Sequential mutation of a minibinder against toxin RelG from Flavisolibacter ginsenosidimutans

The target is toxin RelG from Flavisolibacter ginsenosidimutans, and the binder is a 93-residue minibinder.

Target sequence: MYKVFVSEKVENEVKKIPIQYAKKIVEKINLLSENPRPYGNNKLSGFDNLYRIRVGIYRIIYTIEDEILTVEVVKVDHRNSAYK

Starting binder sequence: SEKEILLKLIERRIERLFNIYKKKALKTKENADKYTEEELKIDYENREDDFDTALLIIFMAVKDKVDKDFLEEIKKLLSSSQKKFEKFIKSLQ

Structure prediction before any mutation:
């Protein structure tokens, strides 16, 4: 079992998402504890340890540390992110 | 100056990431006969999403470490880089 960490900042990002998608996002995040590399995951080339999965137009960006069985959720957003 | 050095480092990081995902997209194009049209569309969308995600990570690394005016310069660089990559992907289709 992996420990899944979600910061208050990421929790607040999820709270701004329509409830229908937010529930699916939380479910997918919770499932990372049993399988951090689920079907449809994408490892981001150019980074050591960064992964992306999708729920509709939303993406969940996270890291995996296999040696200490830890997942950290880094960001939940969609392509219309704040810098754009 | 420190700002000029940081901006050059960001540009070089973006260029390296651009080339990584450009190479992946070109490999898909080269092997296009092995994909359905829907699979090609999904793969190209994944390249765009991956590059956009990479740019977001760069933004997150710097956003709290620079003043607002310099952050706007960085945002313009990130946005223009994303548009350039989108144009490249479109040229393959």

Every structure and every binding outcome described below is computed by a model; none has been measured.

The first candidate carries L17K in helix 1 and E86K in helix 3. Applied to this binder, the pair is predicted to be strongly detrimental to binding the target. In the starting design, Leu17 lies against Gly46 and Phe47 of the target, and Glu86 forms a salt bridge with target Arg79. With both lysines present, the model no longer places the binder reliably, so no new contacts can be read. A likely reason is charge: one lysine replaces an apolar side chain beside Phe47, and the other sets a positive group where a negative one had met Arg79. The two effects cannot be separated, and the starting design remains the working design.

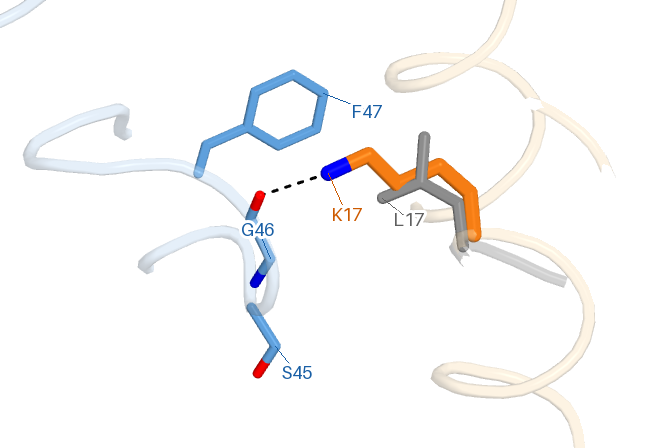
L17K beside target Ser45, Gly46 and Phe47, with the old side chain in gray, the new one in orange and the target's residues in blue. In every panel, a dashed line is a polar contact in that particular model; only those that persist from model to model count as bonds in the text.

The next candidate combines D50E and D52K, both in helix 2. Assessed together, they give a binder predicted to underperform the working design, which is kept. Asp50 had hydrogen-bonded to target Asn42, paired with Arg52 and rested on Leu44; Glu50 keeps only the hydrogen bond. Asp52 had formed a salt bridge with Arg59 and a hydrogen bond to Tyr83, whereas Lys52 makes only marginal contact with Arg59, Arg79 and Asn80. The binder's Glu48 also loses its salt bridge with Arg79. New contacts from Asn46, Ile57 and Phe59 do not offset this in the prediction. Lysine probably suits position 52 poorly because the nearby target surface is already rich in arginine.

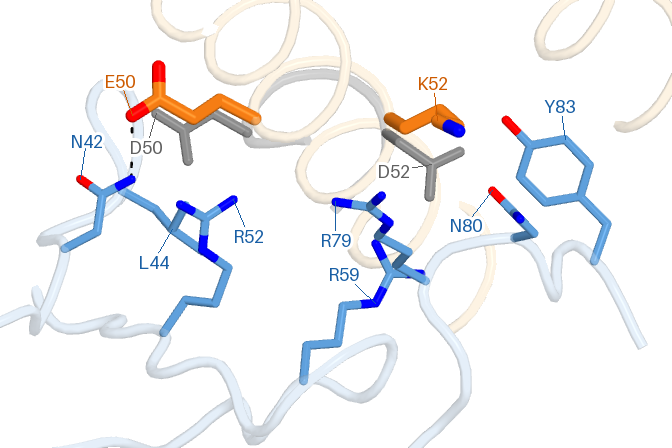
D50E and D52K, with target Asn42, Leu44, Arg52, Arg59, Arg79, Asn80 and Tyr83.

L17M and K24L, both in helix 1, are then introduced into the working design. They are expected to leave binding about as it is, and they are not carried forward. Met17 still covers target Gly46 and Phe47, as Leu17 did, which fits one flexible apolar side chain standing in for another. Lys24 had hydrogen-bonded to target Ser45; Leu24 only grazes it. Arg13 loses its hydrogen bond to the backbone of Gly46, and Asp50 its contact with Leu44, while Ile20 gains contact with Ser45 and Leu56 with Lys75.

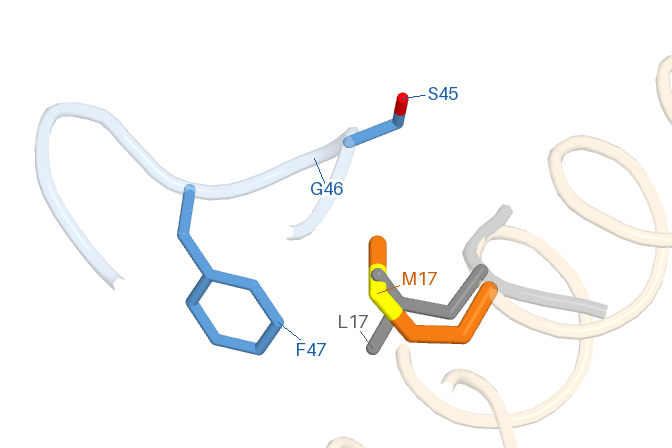
L17M and the target residues Ser45, Gly46 and Phe47.

Another candidate pairs L17V in helix 1 with I57L in helix 2. In the model, this combination renders the binder less sticky toward the target, and the working design stands. Val17 reaches Phe47 but no longer Gly46, perhaps because its side chain is shorter. Leu57 keeps the contacts of Ile57 with target Phe47 and Leu50. Arg13, Ile20 and Asp49 each gain a contact, so the contacts alone do not fully explain the predicted loss.

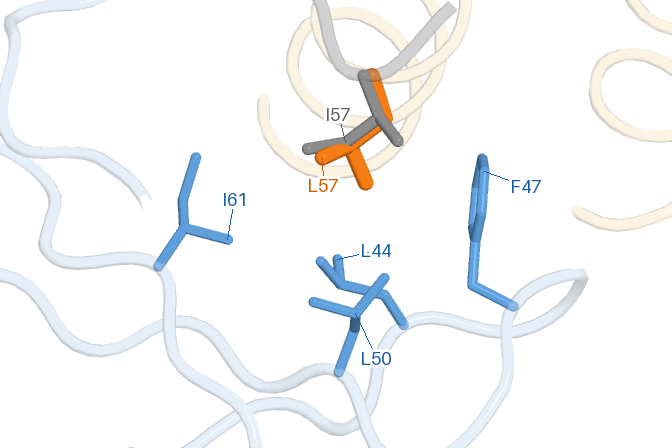
I57L, with target Leu44, Phe47, Leu50 and Ile61.

I57M in helix 2 is next joined by S79T in helix 3. On the target: probable improvement, and this candidate becomes the working design. Ile57 had touched Phe47 and Leu50; Met57 touches both and also reaches Ile61 and Val74, as might be expected of a longer, flexible apolar side chain in an apolar patch. Residue 79 makes only slight contact with target Tyr83, before and after. Lys75 of the binder gains a hydrogen bond to the backbone of Tyr83, while Leu17 loses contact with Gly46. The methionine is the more visible change, but the pair was modelled together.

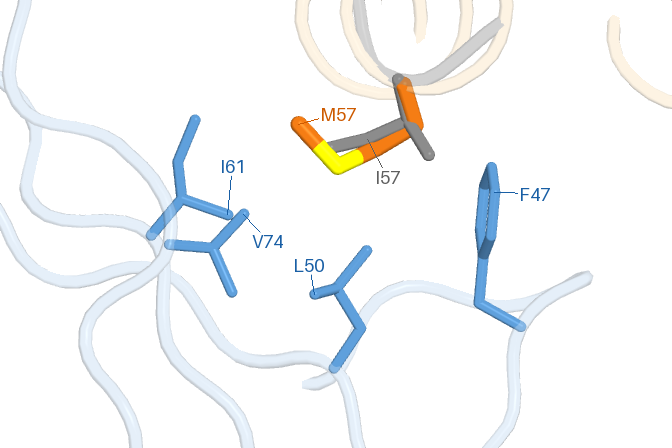
I57M, with target Phe47, Leu50, Ile61 and Val74.

A54S and F59R, both in helix 2, follow. Applied to this binder, they are predicted to be detrimental to binding the target, and neither is retained. Ser54 still lies against Phe47, as Ala54 did. Phe59 had stacked its bulk against target Tyr83; Arg59 of the binder leaves that residue and only brushes Lys84. Lys75 loses both its contacts with Tyr83, and Glu48 its salt bridge with Arg79. The exchange of an aromatic ring for a positive charge near Lys84 is a plausible cause, though the contribution of A54S is not isolated.

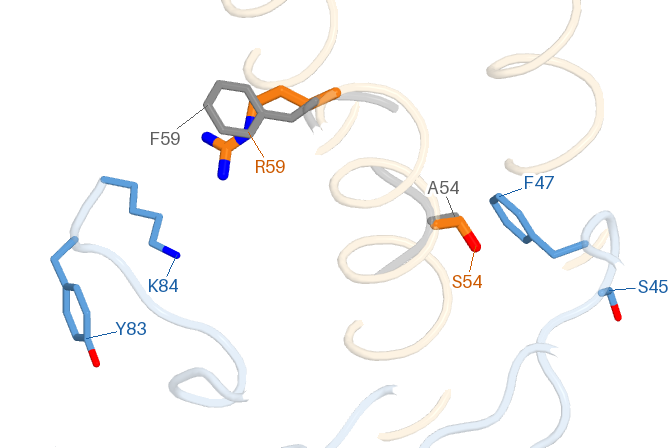
A54S and F59R, with target Ser45, Phe47, Tyr83 and Lys84.

L17F in helix 1 is tested with Q82R in helix 3. Assessed as a pair, they yield a binder predicted to outperform the working design, and they replace it. Leu17 had been touching only Phe47; Phe17 covers both Gly46 and Phe47, and Ile20 now meets Ser45. The larger aromatic side chain probably fills more of the space beside the target's phenylalanine. Arg82 makes no steady contact, where Gln82 had made a slight one with Arg79. The predicted gain comes despite the loss of two hydrogen bonds, from Arg13 to the backbone of Gly46 and from Thr53 to Arg59.

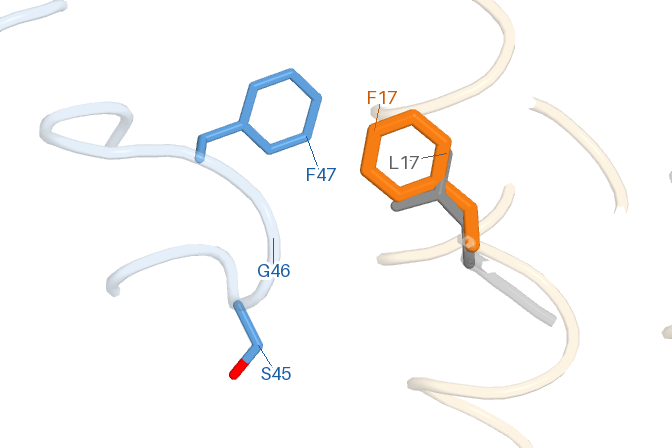
L17F against target Ser45, Gly46 and Phe47.

The next candidate adds R13E in helix 1 and F59Y in helix 2. It is expected to improve binding and becomes the working design. Residue 13 has no steady target contact as either arginine or glutamate. Tyr59 keeps the contact of Phe59 with target Tyr83 and adds one with Lys84. Nearby in helix 1, Arg16 gains a hydrogen bond to the backbone of Gly46, while Asp49 loses its salt bridge with Arg79. Removing a positive charge at position 13 may have helped Arg16 settle, but the contacts do not prove it.

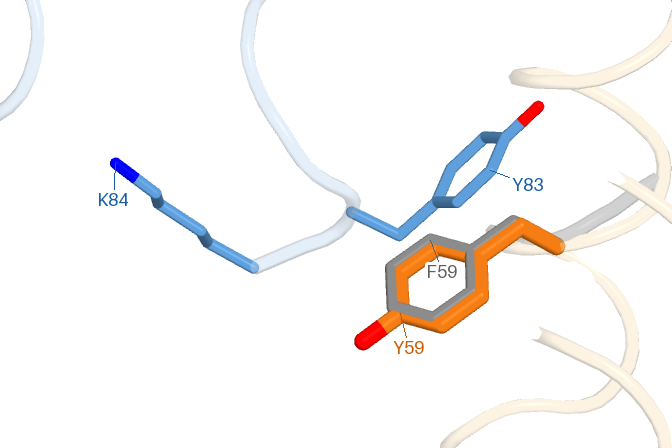
F59Y, with target Tyr83 and Lys84.

R12K in helix 1 and Y59F in helix 2 are then tried. In the model, they render the binder no more or less sticky toward the target, and the working design is unchanged. Residue 12 touches nothing steadily in either form. Phe59 retains both contacts of Tyr59, with Tyr83 and Lys84, which suggests that the aromatic ring matters more here than the hydroxyl group. Asp52 gains a hydrogen bond to the backbone of Asn80, and Arg82 one to Tyr83, without a clear predicted benefit.

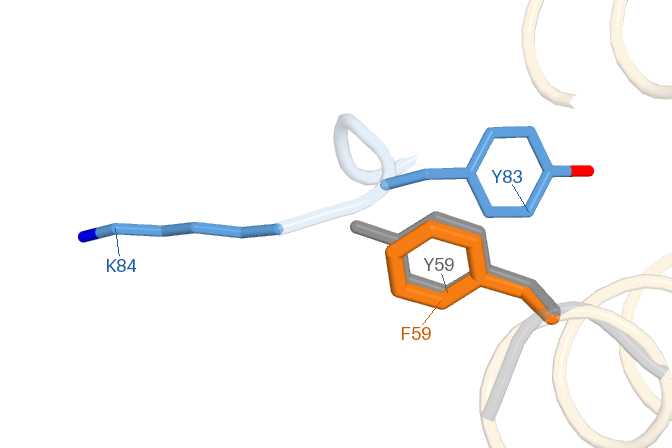
Y59F, with target Tyr83 and Lys84.

R16L and F17L sit side by side in helix 1. R16L with F17L on the target: probable impairment, and a large one, so the working design is kept. Leu16 cannot replace the hydrogen bond of Arg16 to the backbone of Gly46, since its side chain is apolar. Leu17 holds Phe47 but loses Gly46. Ile20 and Met57 also lose contacts, with Ser45 and Val74 respectively. Salt bridging by Asp49 to Arg79 and a hydrogen bond from Thr53 to Arg59 appear, yet do not rescue the prediction.

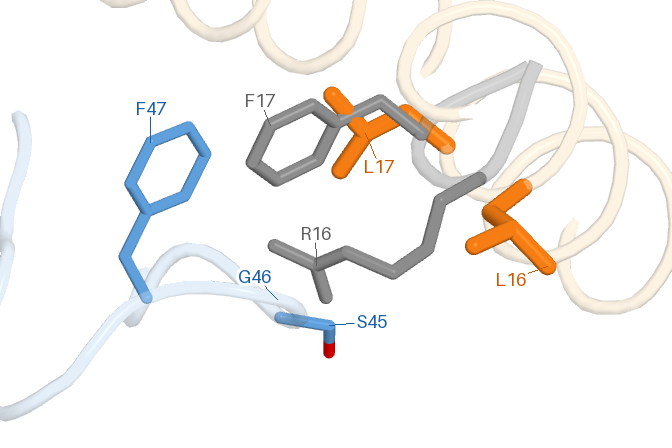
R16L and F17L, with target Ser45, Gly46 and Phe47.

F17M in helix 1 is combined with D49S in helix 2. Applied to this binder, the two are predicted to be severely detrimental to binding the target, and they are dropped. Met17 retains contact with Gly46 and Phe47. Asp49 had formed a salt bridge with Arg54 and, through its backbone, a hydrogen bond to Arg52. Ser49 keeps the backbone bond and adds hydrogen bonds to both arginines, but it is uncharged. Loss of the negative charge is a reasonable explanation, with some share possibly due to the loss of the phenylalanine ring.

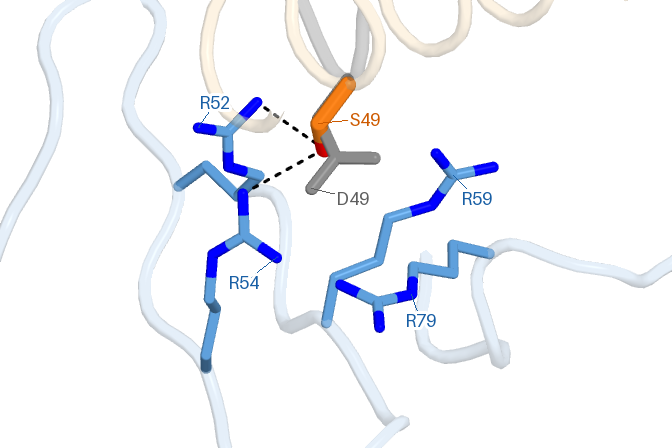
D49S, with target Arg52, Arg54, Arg59 and Arg79.

Y21F and K24N, one helical turn apart in helix 1, make up another candidate. Assessed together, they give a binder predicted to underperform the working design, which stays in place. Tyr21 had rested on Ser45 and hydrogen-bonded to its backbone; Phe21 keeps the first contact but has no hydroxyl for the second. Lys24 had hydrogen-bonded to Ser45, and Asn24 only skims it. Arg16 loses its hydrogen bond to the backbone of Gly46 as well. Reduced polar contact with this loop is the likely reason.

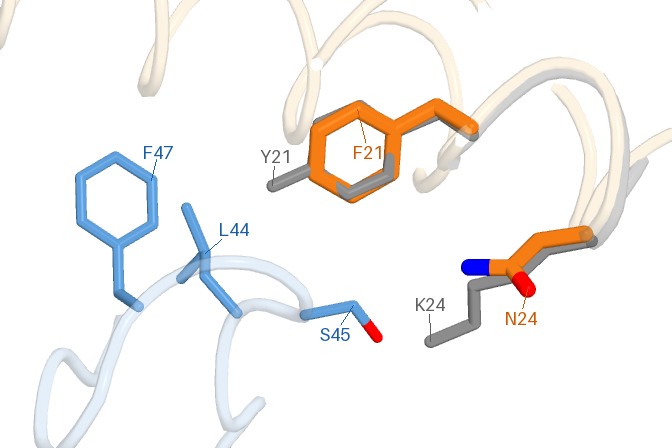
Y21F and K24N, with target Leu44, Ser45 and Phe47.

K63M, in a loop, is paired with E86H in helix 3. The pair is expected to leave binding roughly as is, and is not adopted. Lys63 sits near target Lys9, a contact between like charges; Met63 removes that repulsion but gains only faint contact with Lys9 and Lys84. Glu86, which in the working design merely skims Asn80, becomes a histidine with no steady contact. Asp49 gains a salt bridge with Arg79 while Asp52 loses one with Arg59, an exchange consistent with little net change.

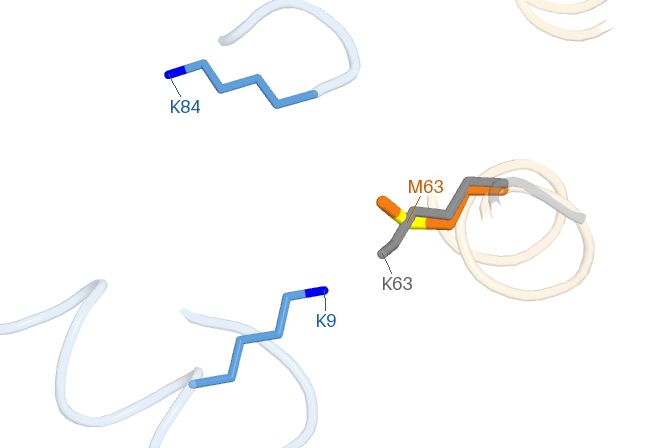
K63M near target Lys9 and Lys84.

L56H in helix 2 and T79I in helix 3 are modelled next. They render the binder no more or less sticky toward the target in the prediction, so the working design continues. Leu56 had only light contacts; His56 lies against Lys75 and Tyr83 and hydrogen-bonds to the backbone of Ser81. Ile79 rests more firmly on Tyr83 than Thr79 did. Asp52 and Arg82 also gain contacts, while Met57 loses Ile61. The contacts do not explain why these additions bring no predicted gain.

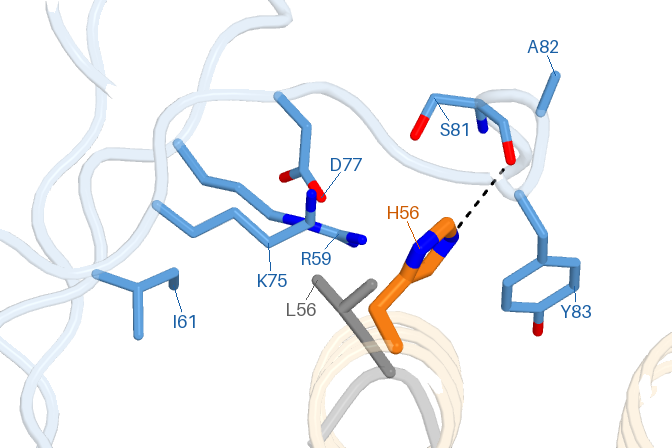
L56H, with target Arg59, Ile61, Lys75, Asp77, Ser81, Ala82 and Tyr83.

K24N in helix 1 is now combined with D50R in helix 2. K24N with D50R on the target: probable impairment, again large, and the working design is retained. Asn24 keeps a hydrogen bond to Ser45. Asp50 had hydrogen-bonded to Asn42 and formed a salt bridge with Arg52; Arg50 instead lies against Asn42 and Leu44, with its positive charge close to that of Arg52. This reversal of charge probably accounts for much of the predicted loss. Asp49 also gives up its salt bridge with Arg54, and Ile20 its contact with Ser45.

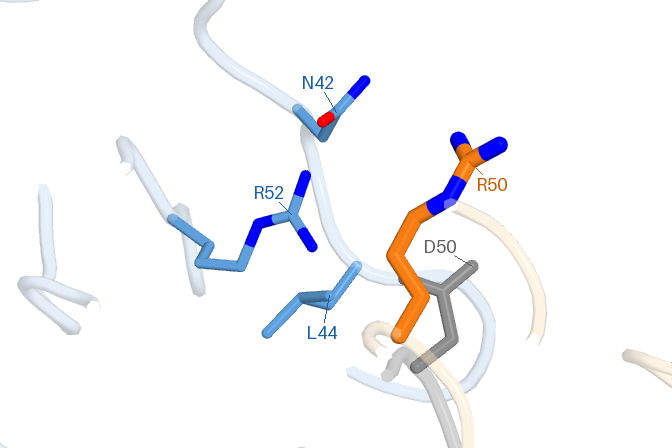
D50R, with target Asn42, Leu44 and Arg52.

R47K in helix 2 and T79H in helix 3 both fall at the margin of the interface. Applied to this binder, they are predicted to be detrimental to binding the target, and they are set aside. Arg47 and Thr79 had made only slight contacts, with Asn42 and Tyr83, and their replacements make none that is steady. Leu56 gains contact with Tyr83, and Tyr59 a hydrogen bond to its backbone, but Arg82 now approaches target Arg79, a like charge. That may contribute; otherwise the contacts leave the result largely unexplained.

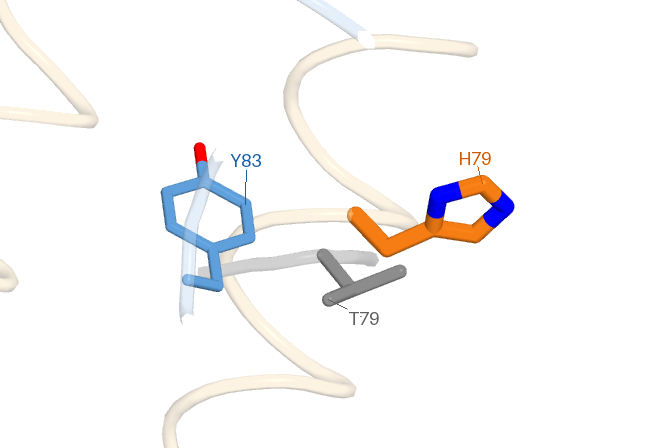
T79H near target Tyr83.

R16Q in helix 1 is tested alongside D50E in helix 2. Assessed together, they leave the binder predicted to fall far short of the working design, which is kept. Gln16 makes no steady contact, so the hydrogen bond of Arg16 to the backbone of Gly46 is gone. Glu50 only grazes Asn42 and Leu44, losing both the hydrogen bond to Asn42 and the salt bridge with Arg52. Glutamate has the same charge as aspartate, so its greater length is the probable difficulty at position 50. New hydrogen bonds from Thr53 and Tyr59 do not compensate in the prediction.

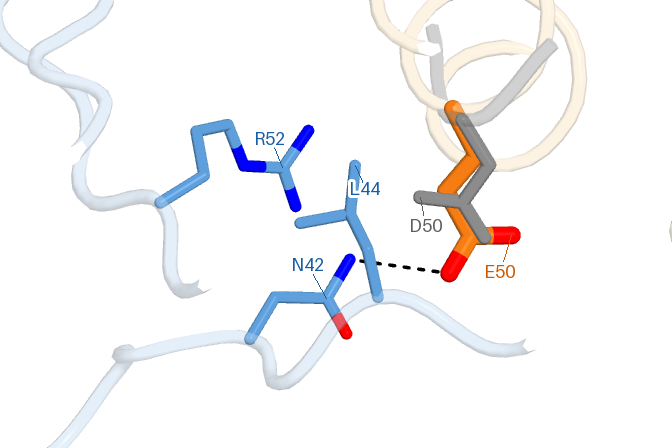
D50E, with target Asn42, Leu44 and Arg52.

D49E and T53A, both in helix 2, form a further candidate. They are expected to weaken binding, and the working design is not altered. Glu49 forms salt bridges with Arg52, Arg54 and Arg79, more than Asp49 did, but loses the backbone hydrogen bond to Arg52. Ala53 still meets Leu44 but not Ile61, as its smaller side chain would suggest. Ile20 loses Ser45, and Asp50 its hydrogen bond to Asn42. Extra salt bridges therefore do not guarantee a better prediction when neighboring contacts are lost.

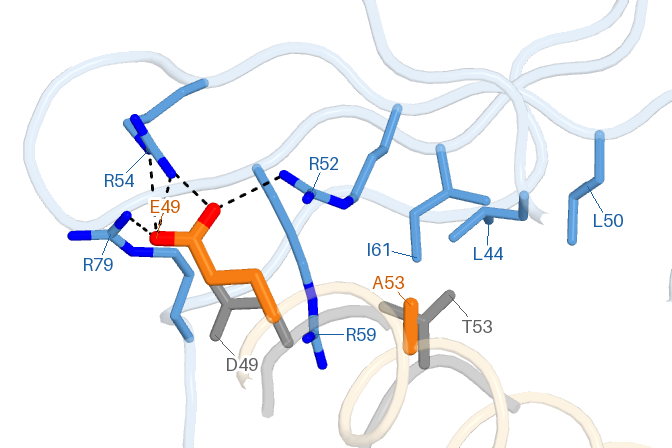
D49E and T53A, with target Leu44, Leu50, Arg52, Arg54, Arg59, Ile61 and Arg79.

The overall best is thus the design carrying L17F, Q82R, R13E, F59Y, I57M and S79T, and its binding is predicted to be far better than that of the starting design.

Final binder sequence: SEKEILLKLIEREIERFFNIYKKKALKTKENADKYTEEELKIDYENREDDFDTALLMIYMAVKDKVDKDFLEEIKKLLTSSRKKFEKFIKSLQ

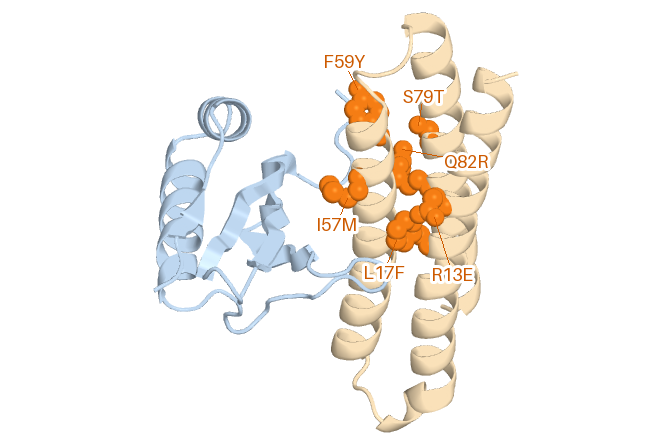
The whole final complex, with the target in pale blue, the binder in pale orange and the side chains that differ from the start as orange spheres.

Taken together, the predictions favor a binder that meets three neighboring features of this target. Beside Gly46 and Phe47, position 17 favors a large aromatic side chain: phenylalanine accompanies a predicted gain, while lysine, valine and a return to leucine or methionine all accompany losses. Position 57 favors methionine, which spans Phe47, Leu50, Ile61 and Val74. Position 59 favors an aromatic ring against Tyr83 and Lys84, with tyrosine and phenylalanine about equal and arginine worse.

The arginine-rich strands call for short acidic side chains. Aspartate at positions 49 and 50 is favored over every replacement tried, including glutamate, and the single test of lysine at position 52 also points to keeping aspartate. Along the Ser45 and Gly46 loop, Arg16 and Tyr21 appear worth keeping for their hydrogen bonds to the backbone; the evidence for Lys24 is mixed. Things to avoid are positive charge facing the target's arginines, and polar or shortened side chains in the apolar patch. Positions 56, 63 and 86 tolerate some changes with little predicted effect. Because every candidate carried two mutations, these preferences remain inferences about pairs, not proof for single residues.